# Mutating a minibinder against a Uma2 family endonuclease

The target was a Uma2 family endonuclease from Chloroflexota.

Target sequence: MVTARTRRKFTYEDYRNTPDDVRYELLDGELVLVPAPNMFHQTTSKKLFWKLESLEELGLGLVFCAPTDVVFSDTDTLQPDIVFVSAERAHIITEQNIHGAPDLVIEILSPSTAGRDRTFKRTLYERHGVKEYWMVDPDARNITVLILGENGYELAGIYGEGQTLTSPTLPGFRLSLDEVF

Starting binder: MITRRELRREIARASRGMSSRRARRAFLLAAFRYAHGGSKREYRRSFERFGFSPRDRRKAERALRRFAALKRLLR

Structure prediction before any mutation:
């Protein structure tokens, strides 16, 4: 029996029992309300997802968009805007969720969540071993690419208008930023 | 001799024959798992419970025979 007082944390079972008409994420054992995205967020997400679907045609893996549960642990379940799971790791994809760290996570920042996405979620993805993380900023019209190194996330690049994004996780994939924003 | 990358490309090509986007993605998942250590039994089980059309099932089974032959040729 644990003798030290511990704060009660919600689990994935608790998360699964939340109402279907309200979206939550489970972050370090806390249920956090997910605000509705604005139209710029939705448009950017749609354009990116459409470009990334070509990865399935190339046989590289599978791409999912929110709402898709990614279960990192019993206390961390998130719904990233877009995730990619490589073909060799397809076993983490279940009928209900993705059980484990995707190879790539993409978050599209919104005014209401930008600070949280840049710091809190970055820490969670880093801790759980997400190899590549994109922070997409519709206002700044850029994508920041972080790659997990030995000492945590390292900046691989910041891509804006007129530039083409490449990714170590997505060999042969090229994305013109003019087509995203 | 072929590479696993070439097998995955054949999987992607075969997926284009599925009747819907949903069927295509279920097929890709089952076939990628098969290419990376999954069994024929697991592959077939993926289609039995999800209401795939008889045409999609026949295509998936024909593809499995092709994928099994290709797996024997992996480097």
């Amino acid at each position: 029996m644990v003798t030290a007082r511990t704060r009660r944390k919600f689990t994935y079972e608790d998360y699964r029992n939340t109402p279907d008409d309200v979206r939550y994420e489970l972050l370090d054992g806390e249920l956090v309300l997910v605000p509705a995205p604005n139209m710029f967020h939705q448009t950017t997400s749609k354009k990116l997802f459409w470009k990334l679907e070509s990865l399935e045609e190339l046989g590289l893996g599978l791409v999912f968009c929110a709402p898709t549960d990614v279960v990192f642990s019993d206390t961390d379940t998130l719904q990233p805007d877009i995730v990619f799971v490589s073909a060799e790791r397809a076993h983490i994809i279940t009928e209900q969720n993705i059980h484990g760290a995707p190879d790539l996570v993409i978050e599209i920042l919104s005014p209401s969540t930008a600070g949280r996405d840049r710091t809190f979620k970055r820490t969670l993805y880093e801790r759980h071993g997400v190899k590549e993380y994109w922070m997409v900023d519709p206002d700044a019209r850029n994508i920041t690419v972080l790659i997990l190194g030995e000492n945590g996330y390292e900046l691989a690049g910041i891509y804006g208008e007129g530039q083409t994004l490449t990714s170590p996780t997505l060999p042969g994939f090229r994305l013109s930023l003019d087509e995203v924003f | 001799m072929i590479t696993r990358r070439e097998l995955r490309r054949e999987i992607a090509r075969a997926s284009r024959g599925m009747s819907s986007r949903r069927a295509r993605r279920a097929f890709l998942l089952a076939a990628f798992r098969y290419a990376h250590g999954g069994s024929k039994r697991e592959y077939r089980r993926s289609f039995e419970r999800f209401g795939f059309s008889p045409r999609d099932r026949r295509k998936a089974e024909r593809a499995l025979r092709r994928f099994a032959a290709l797996k024997r040729l992996l480097r």

Every structure and binding outcome described here was computed, not measured.

## The binder's second helix

Step 1 was Leu29His, in the binder's second helix, where the leucine lay against the target's Leu62, Ala90 and Ile93. It came out behind the starting design in the prediction and was dropped. Histidine kept those neighbors and hydrogen-bonded to the backbone of Ala90 and Ile93, while the binder's Arg33 lost its own bond to Ile93. The new bonds probably did not repay the cost of putting a polar ring among hydrophobic side chains.

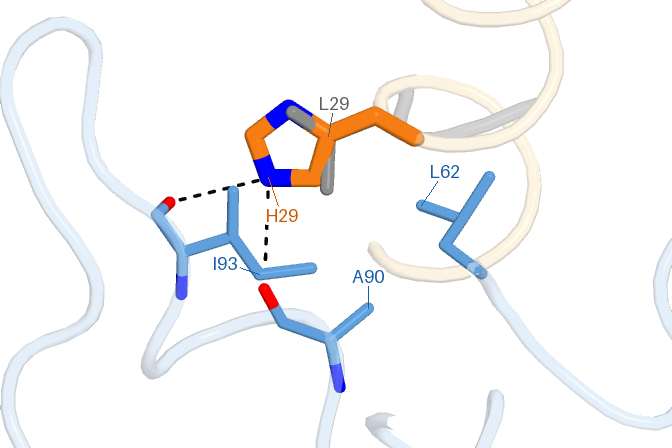
Leu29His with the target's Leu62, Ala90 and Ile93, showing the old side chain in gray, the new one in orange and target residues in blue. In every panel, a dashed line is a polar contact in that particular model; the text counts only contacts that most of the models share.

Step 2, His36Phe, replaced a histidine farther along that helix, resting on the target's Ala87 and Glu88. The mutation was predicted to stabilize the complex and became the baseline. Phenylalanine touched the same residues, so its less polar ring may simply have suited the alanine and the glutamate's carbon stem better. The binder's Arg8 also gained a salt bridge to Glu88, although its Phe32 lost contact with the target's Leu62.

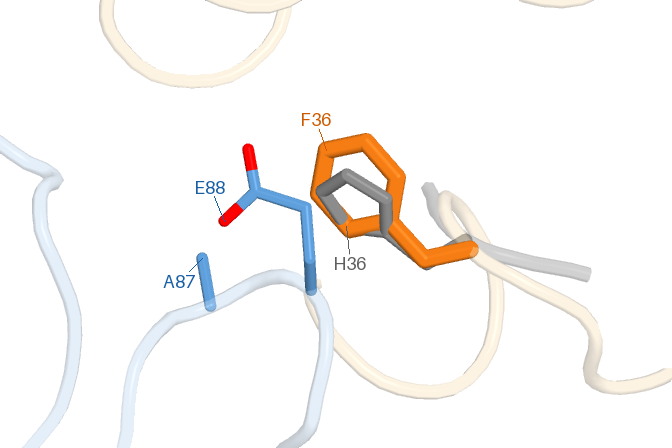
His36Phe beside the target's Ala87 and Glu88.

## The N-terminus and flanking arginines

Step 3, Met1Arg, changed the binder's first residue, which had no lasting contact with the target. The prediction was essentially unchanged, and the baseline stayed. Arginine found no partner either, which likely explains why the extra charge mattered so little.

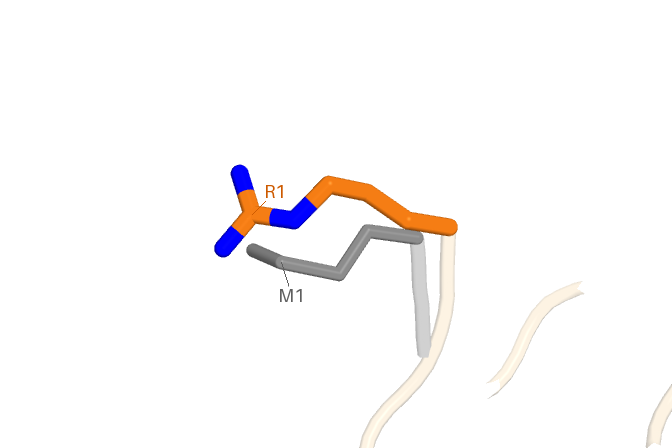
Met1Arg, with no target residue near enough to be drawn.

Step 4, Arg21Asn, removed a second-helix arginine that formed a salt bridge with the target's Glu53. The result was computed to be about neutral, and the mutation was not kept. Asparagine made no persistent contact, while the binder's Phe32 regained the target's Leu62. The bridge seemed dispensable, perhaps because water competes well for exposed charges.

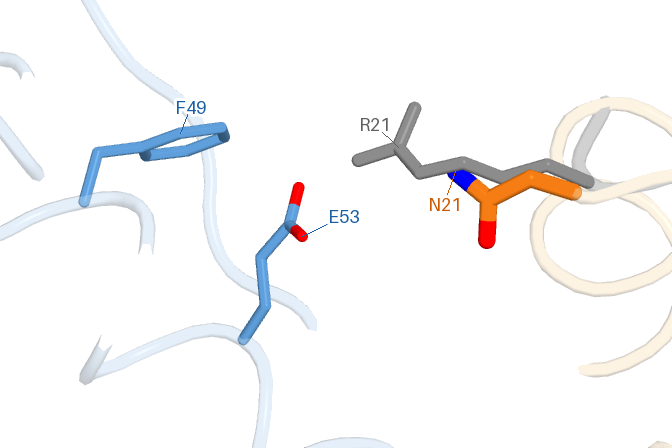
Arg21Asn near the target's Phe49 and Glu53.

In step 5, Arg4Lys altered a first-helix residue that only grazed the target's Glu88. It finished level with the baseline in the prediction, so arginine remained. Lysine kept both the charge and the glancing contact. Phe32 again recovered Leu62, suggesting that this contact could come and go with little consequence.

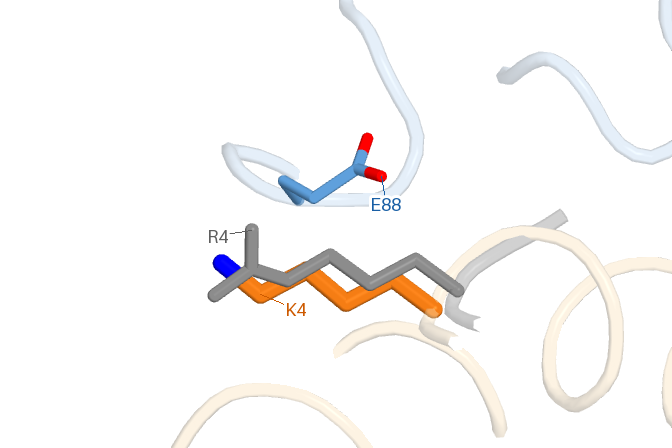
Arg4Lys near the target's Glu88.

## Binder positions 32, 33 and 36

Step 6 was Phe36Leu, at the ring covering the target's Ala87 and Glu88. It was expected to reduce affinity sharply and was discarded. Leucine touched Glu88 and Ala90 but let go of Ala87. Hydrophobicity alone apparently was not enough, as a branched side chain cannot offer the flat face of a ring.

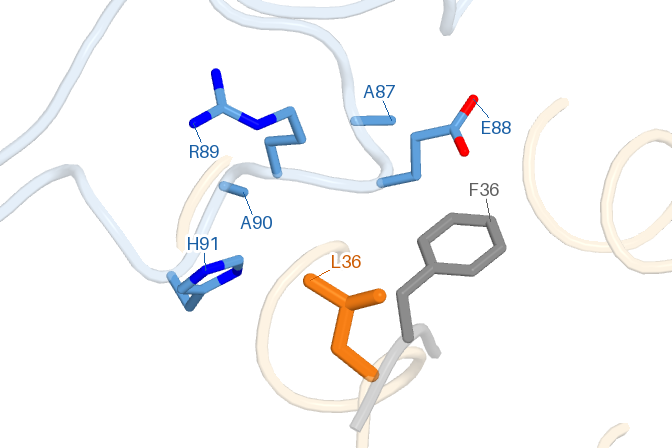
Phe36Leu with the target's Ala87, Glu88, Ala90 and neighboring residues.

Step 7, Arg33Lys, changed a residue that leaned on the target's Ala90 and hydrogen-bonded to the backbone of Ile93. This was computed to be favorable, and the baseline became His36Phe/Arg33Lys. Lysine preserved both interactions and added contact with the target's His91, while Phe32 returned to Leu62. Its compact amino group may have fitted this spot more easily than arginine's broad guanidinium.

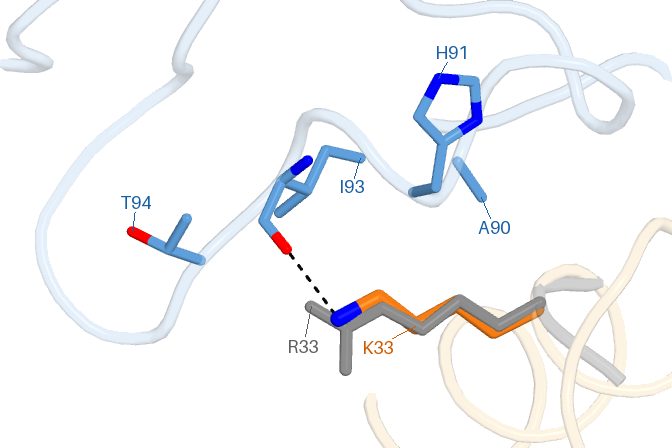
Arg33Lys with the target's Ala90, His91, Ile93 and Thr94.

Step 8 repeated Phe36Leu with Lys33 in place, again removing the ring from the target's Ala87 and Glu88. It came out far behind in the prediction and was rejected. Leucine once more traded Ala87 for Ala90. The binder's Lys33 also lost His91, and its Arg8 lost contacts it had been making with the target's Gly59 and Leu60. Seeing the penalty in both backgrounds strengthened the case that shape mattered here.

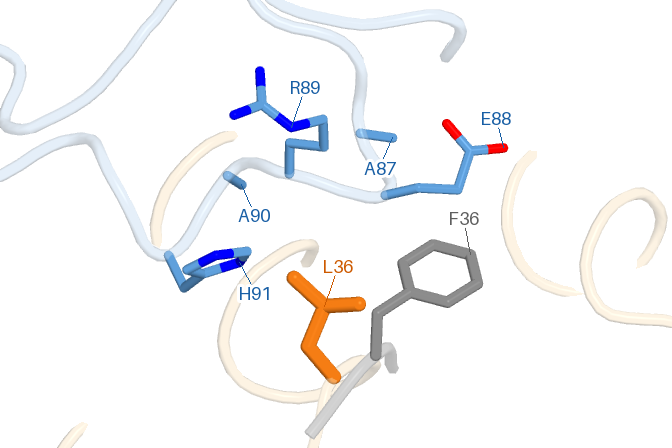
Phe36Leu in the Lys33 background, with the target's Ala87, Glu88, Ala90 and His91.

Step 9, Phe32His, altered the ring one helical turn earlier, which lay across the target's Gly59, Gly61, Leu62 and Ala87. The mutation was predicted to destabilize the complex considerably, so it was left out. Histidine reached only Gly61 and Ala87. Glycines leave the backbone open for a flat ring to lie against, and the smaller, more polar histidine probably covered that surface poorly.

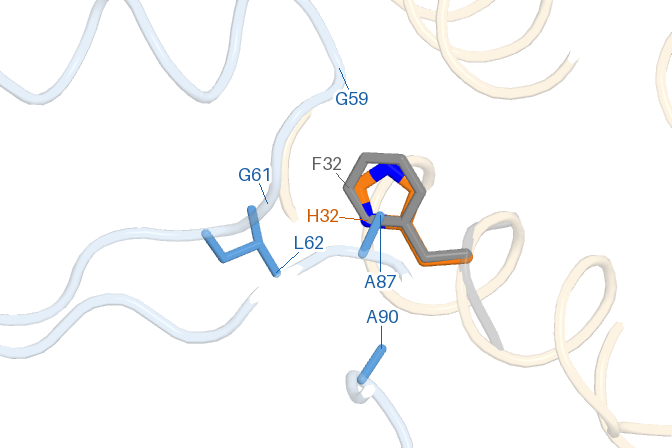
Phe32His with the target's Gly59, Gly61, Leu62, Ala87 and Ala90.

Step 10, Phe36Gln, put an amide in place of the ring on the target's Ala87 and Glu88. It was expected to hurt badly, and the baseline held. Glutamine retained only Glu88, and the binder's Arg8 came away from Gly59 and Leu60. As with leucine, leaving Ala87 uncovered was a plausible cause.

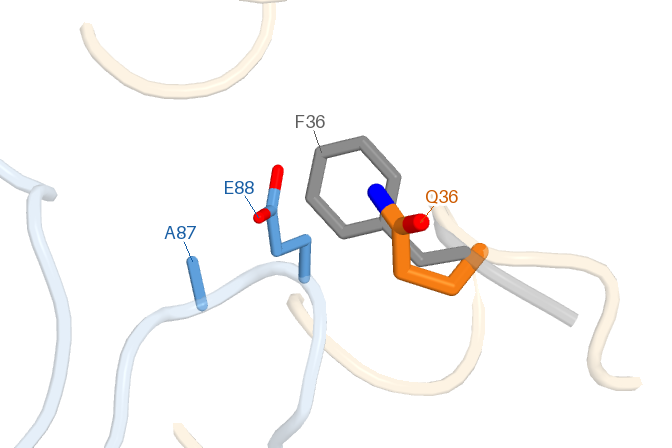
Phe36Gln beside the target's Ala87 and Glu88.

For step 11, Phe32Leu replaced the ring spanning the target's Gly59, Gly61, Leu62 and Ala87. The computed effect was strongly unfavorable, and phenylalanine stayed. Leucine touched just Ala87, losing both glycines and Leu62. It was suitably nonpolar but presumably lacked the reach and flatness to span the patch.

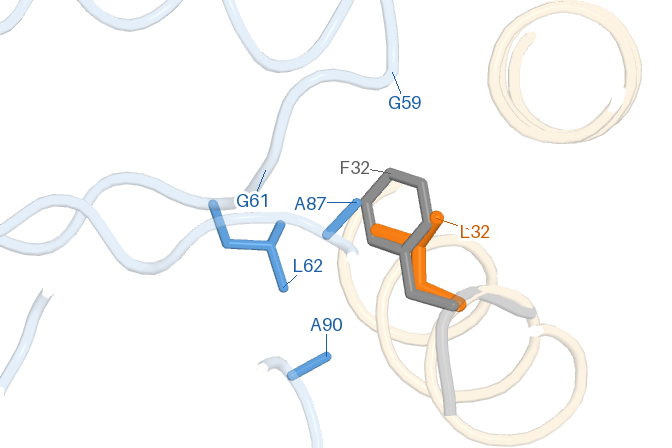
Phe32Leu with the target's Gly59, Gly61, Leu62, Ala87 and Ala90.

Step 12, Phe36Lys, placed a positive charge where the ring met the target's Ala87 and Glu88. A large drop in affinity was predicted, and the mutation was not adopted. Lysine did form a salt bridge with Glu88, but it too lost Ala87. An exposed ion pair seemed a poor substitute for the ring's packing.

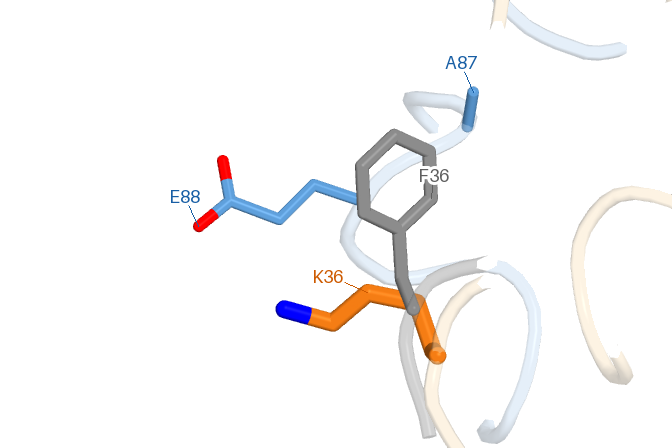
Phe36Lys beside the target's Ala87 and Glu88.

Step 13 was Lys33His, where the lysine touched the target's Ala90 and His91 and bonded to the Ile93 backbone. It fell behind the baseline in the prediction and was set aside. Histidine held on to His91 alone. It was probably too short and rigid to make the backbone hydrogen bond that both arginine and lysine had managed.

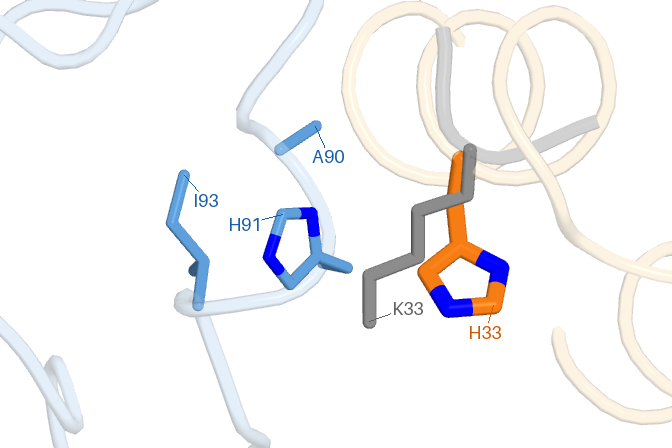
Lys33His with the target's Ala90, His91 and Ile93.

Step 14, Phe36Tyr, added a hydroxyl to the ring on the target's Ala87 and Glu88. The mutation was expected neither to help nor to hurt appreciably, so phenylalanine was retained. Tyrosine kept both contacts, consistent with a six-membered aromatic ring being the useful feature. The binder's Arg8 lost Leu60 and its salt bridge to Glu88 at no evident net cost.

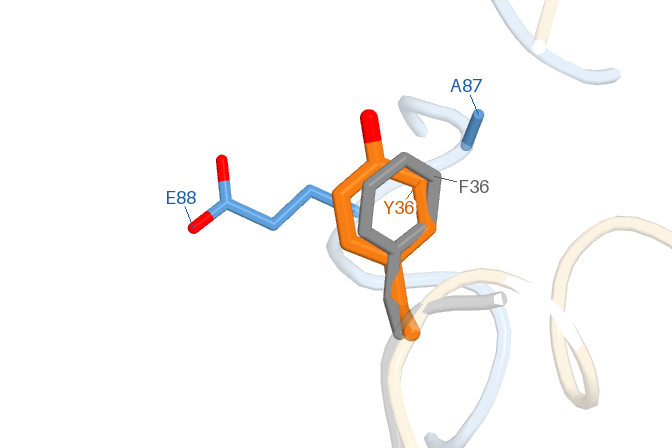
Phe36Tyr beside the target's Ala87 and Glu88.

Step 15, Phe32Trp, enlarged the ring lying over the target's Gly59, Gly61, Leu62 and Ala87. It was computed to be highly unfavorable and was not carried forward. Tryptophan kept all those contacts and added Ala90, and the binder's Arg21 gained a salt bridge with the target's Glu56, so the contacts did not explain the result. The bulkier ring may have fitted awkwardly between the two proteins.

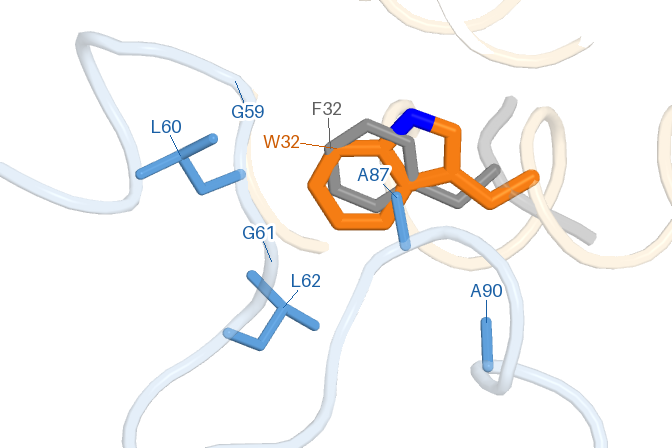
Phe32Trp with the target's Gly59 through Leu62, Ala87 and Ala90.

## The binder's first helix

Step 16, Arg8Gly, removed a side chain that touched the target's Gly59, Leu60 and Ala87 and formed a salt bridge with Glu88. The mutation was expected to enhance affinity and joined the baseline. Glycine merely brushed Gly59, but the binder's Arg4, one turn away, now lay against Glu88 and took over the salt bridge. Removing the long side chain may have relieved crowding, though the lost contacts and glycine's usual cost in a helix make that explanation tentative.

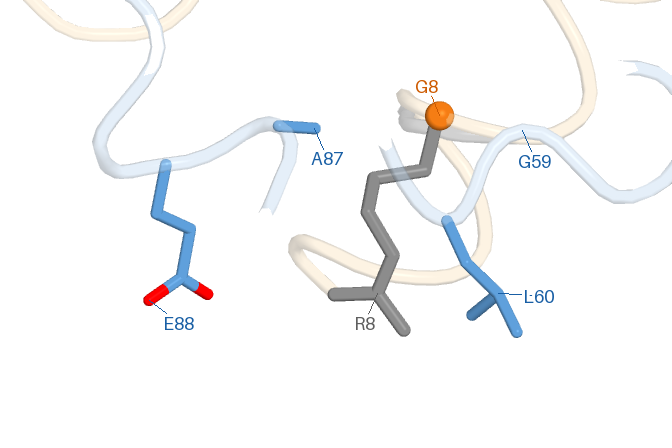
Arg8Gly with the target's Gly59, Leu60, Ala87 and Glu88.

## Around the target's Glu56 and Leu62

Step 17, Leu28Gln, changed a second-helix leucine that rested against the target's Leu62. It was predicted to destabilize the complex markedly and was dropped. Glutamine left Leu62 and hydrogen-bonded to the backbone of Glu56. Much as at position 29, a new polar bond apparently could not replace a good hydrophobic match.

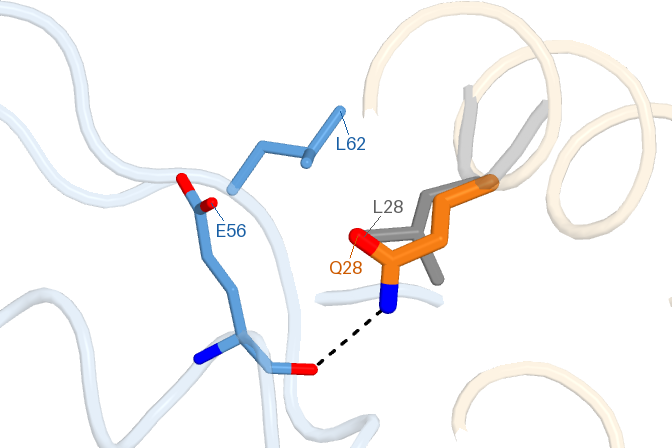
Leu28Gln with the target's Glu56 and Leu62.

Step 18, Arg25Asp, reversed the charge of a residue that formed a salt bridge with the target's Glu56 and a hydrogen bond to the Val63 backbone. The design landed far behind in the prediction, leaving the baseline unchanged. Aspartate lost both interactions and placed a negative charge near Glu56. Repulsion and the missing bonds probably both contributed, but this mutation could not separate them.

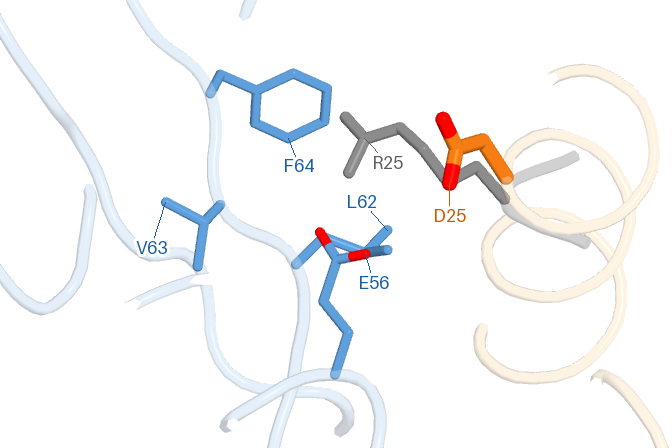
Arg25Asp with the target's Glu56, Leu62, Val63 and Phe64.

## What the target wanted from a binder

The best design was Arg8Gly/Arg33Lys/His36Phe, which came out far ahead of the start in the prediction and had a confidently modelled interface.

Final binder: MITRRELGREIARASRGMSSRRARRAFLLAAFKYAFGGSKREYRRSFERFGFSPRDRRKAERALRRFAALKRLLR

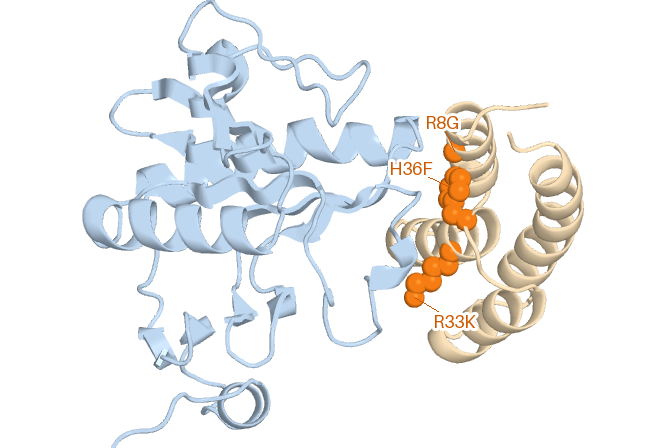
The final complex, with the target in pale blue, the binder in pale orange and the side chains that differ from the start as orange spheres.

The predictions favored a nonpolar face on the binder's second helix. Leu28 and Leu29 met the target's Leu62, with Leu29 also reaching Ile93. Position 32 preferred phenylalanine over the glycine-rich patch, with both smaller and larger replacements faring much worse. Position 36 suited phenylalanine or tyrosine lying on Ala87 and Glu88.

Beside that face, the predictions favored long, positively charged side chains that reached the target's backbone: Arg25 at Val63 and the acidic Glu56, and Lys33 at Ile93. Glycine did better than arginine at position 8, with Arg4 pairing with Glu88. Arg21 appeared dispensable. The binder's Arg5 also touched the target's Leu60 and Pro171, and its Arg49 paired with Glu95, but neither was tested.

The changes to avoid, by these predictions, were polar residues at 28, 29 or 32, losing the aromatic ring at 32 or 36, a short side chain at 33, and a negative charge at 25. An added hydrogen bond or salt bridge did not make up for giving up a well-matched nonpolar side chain.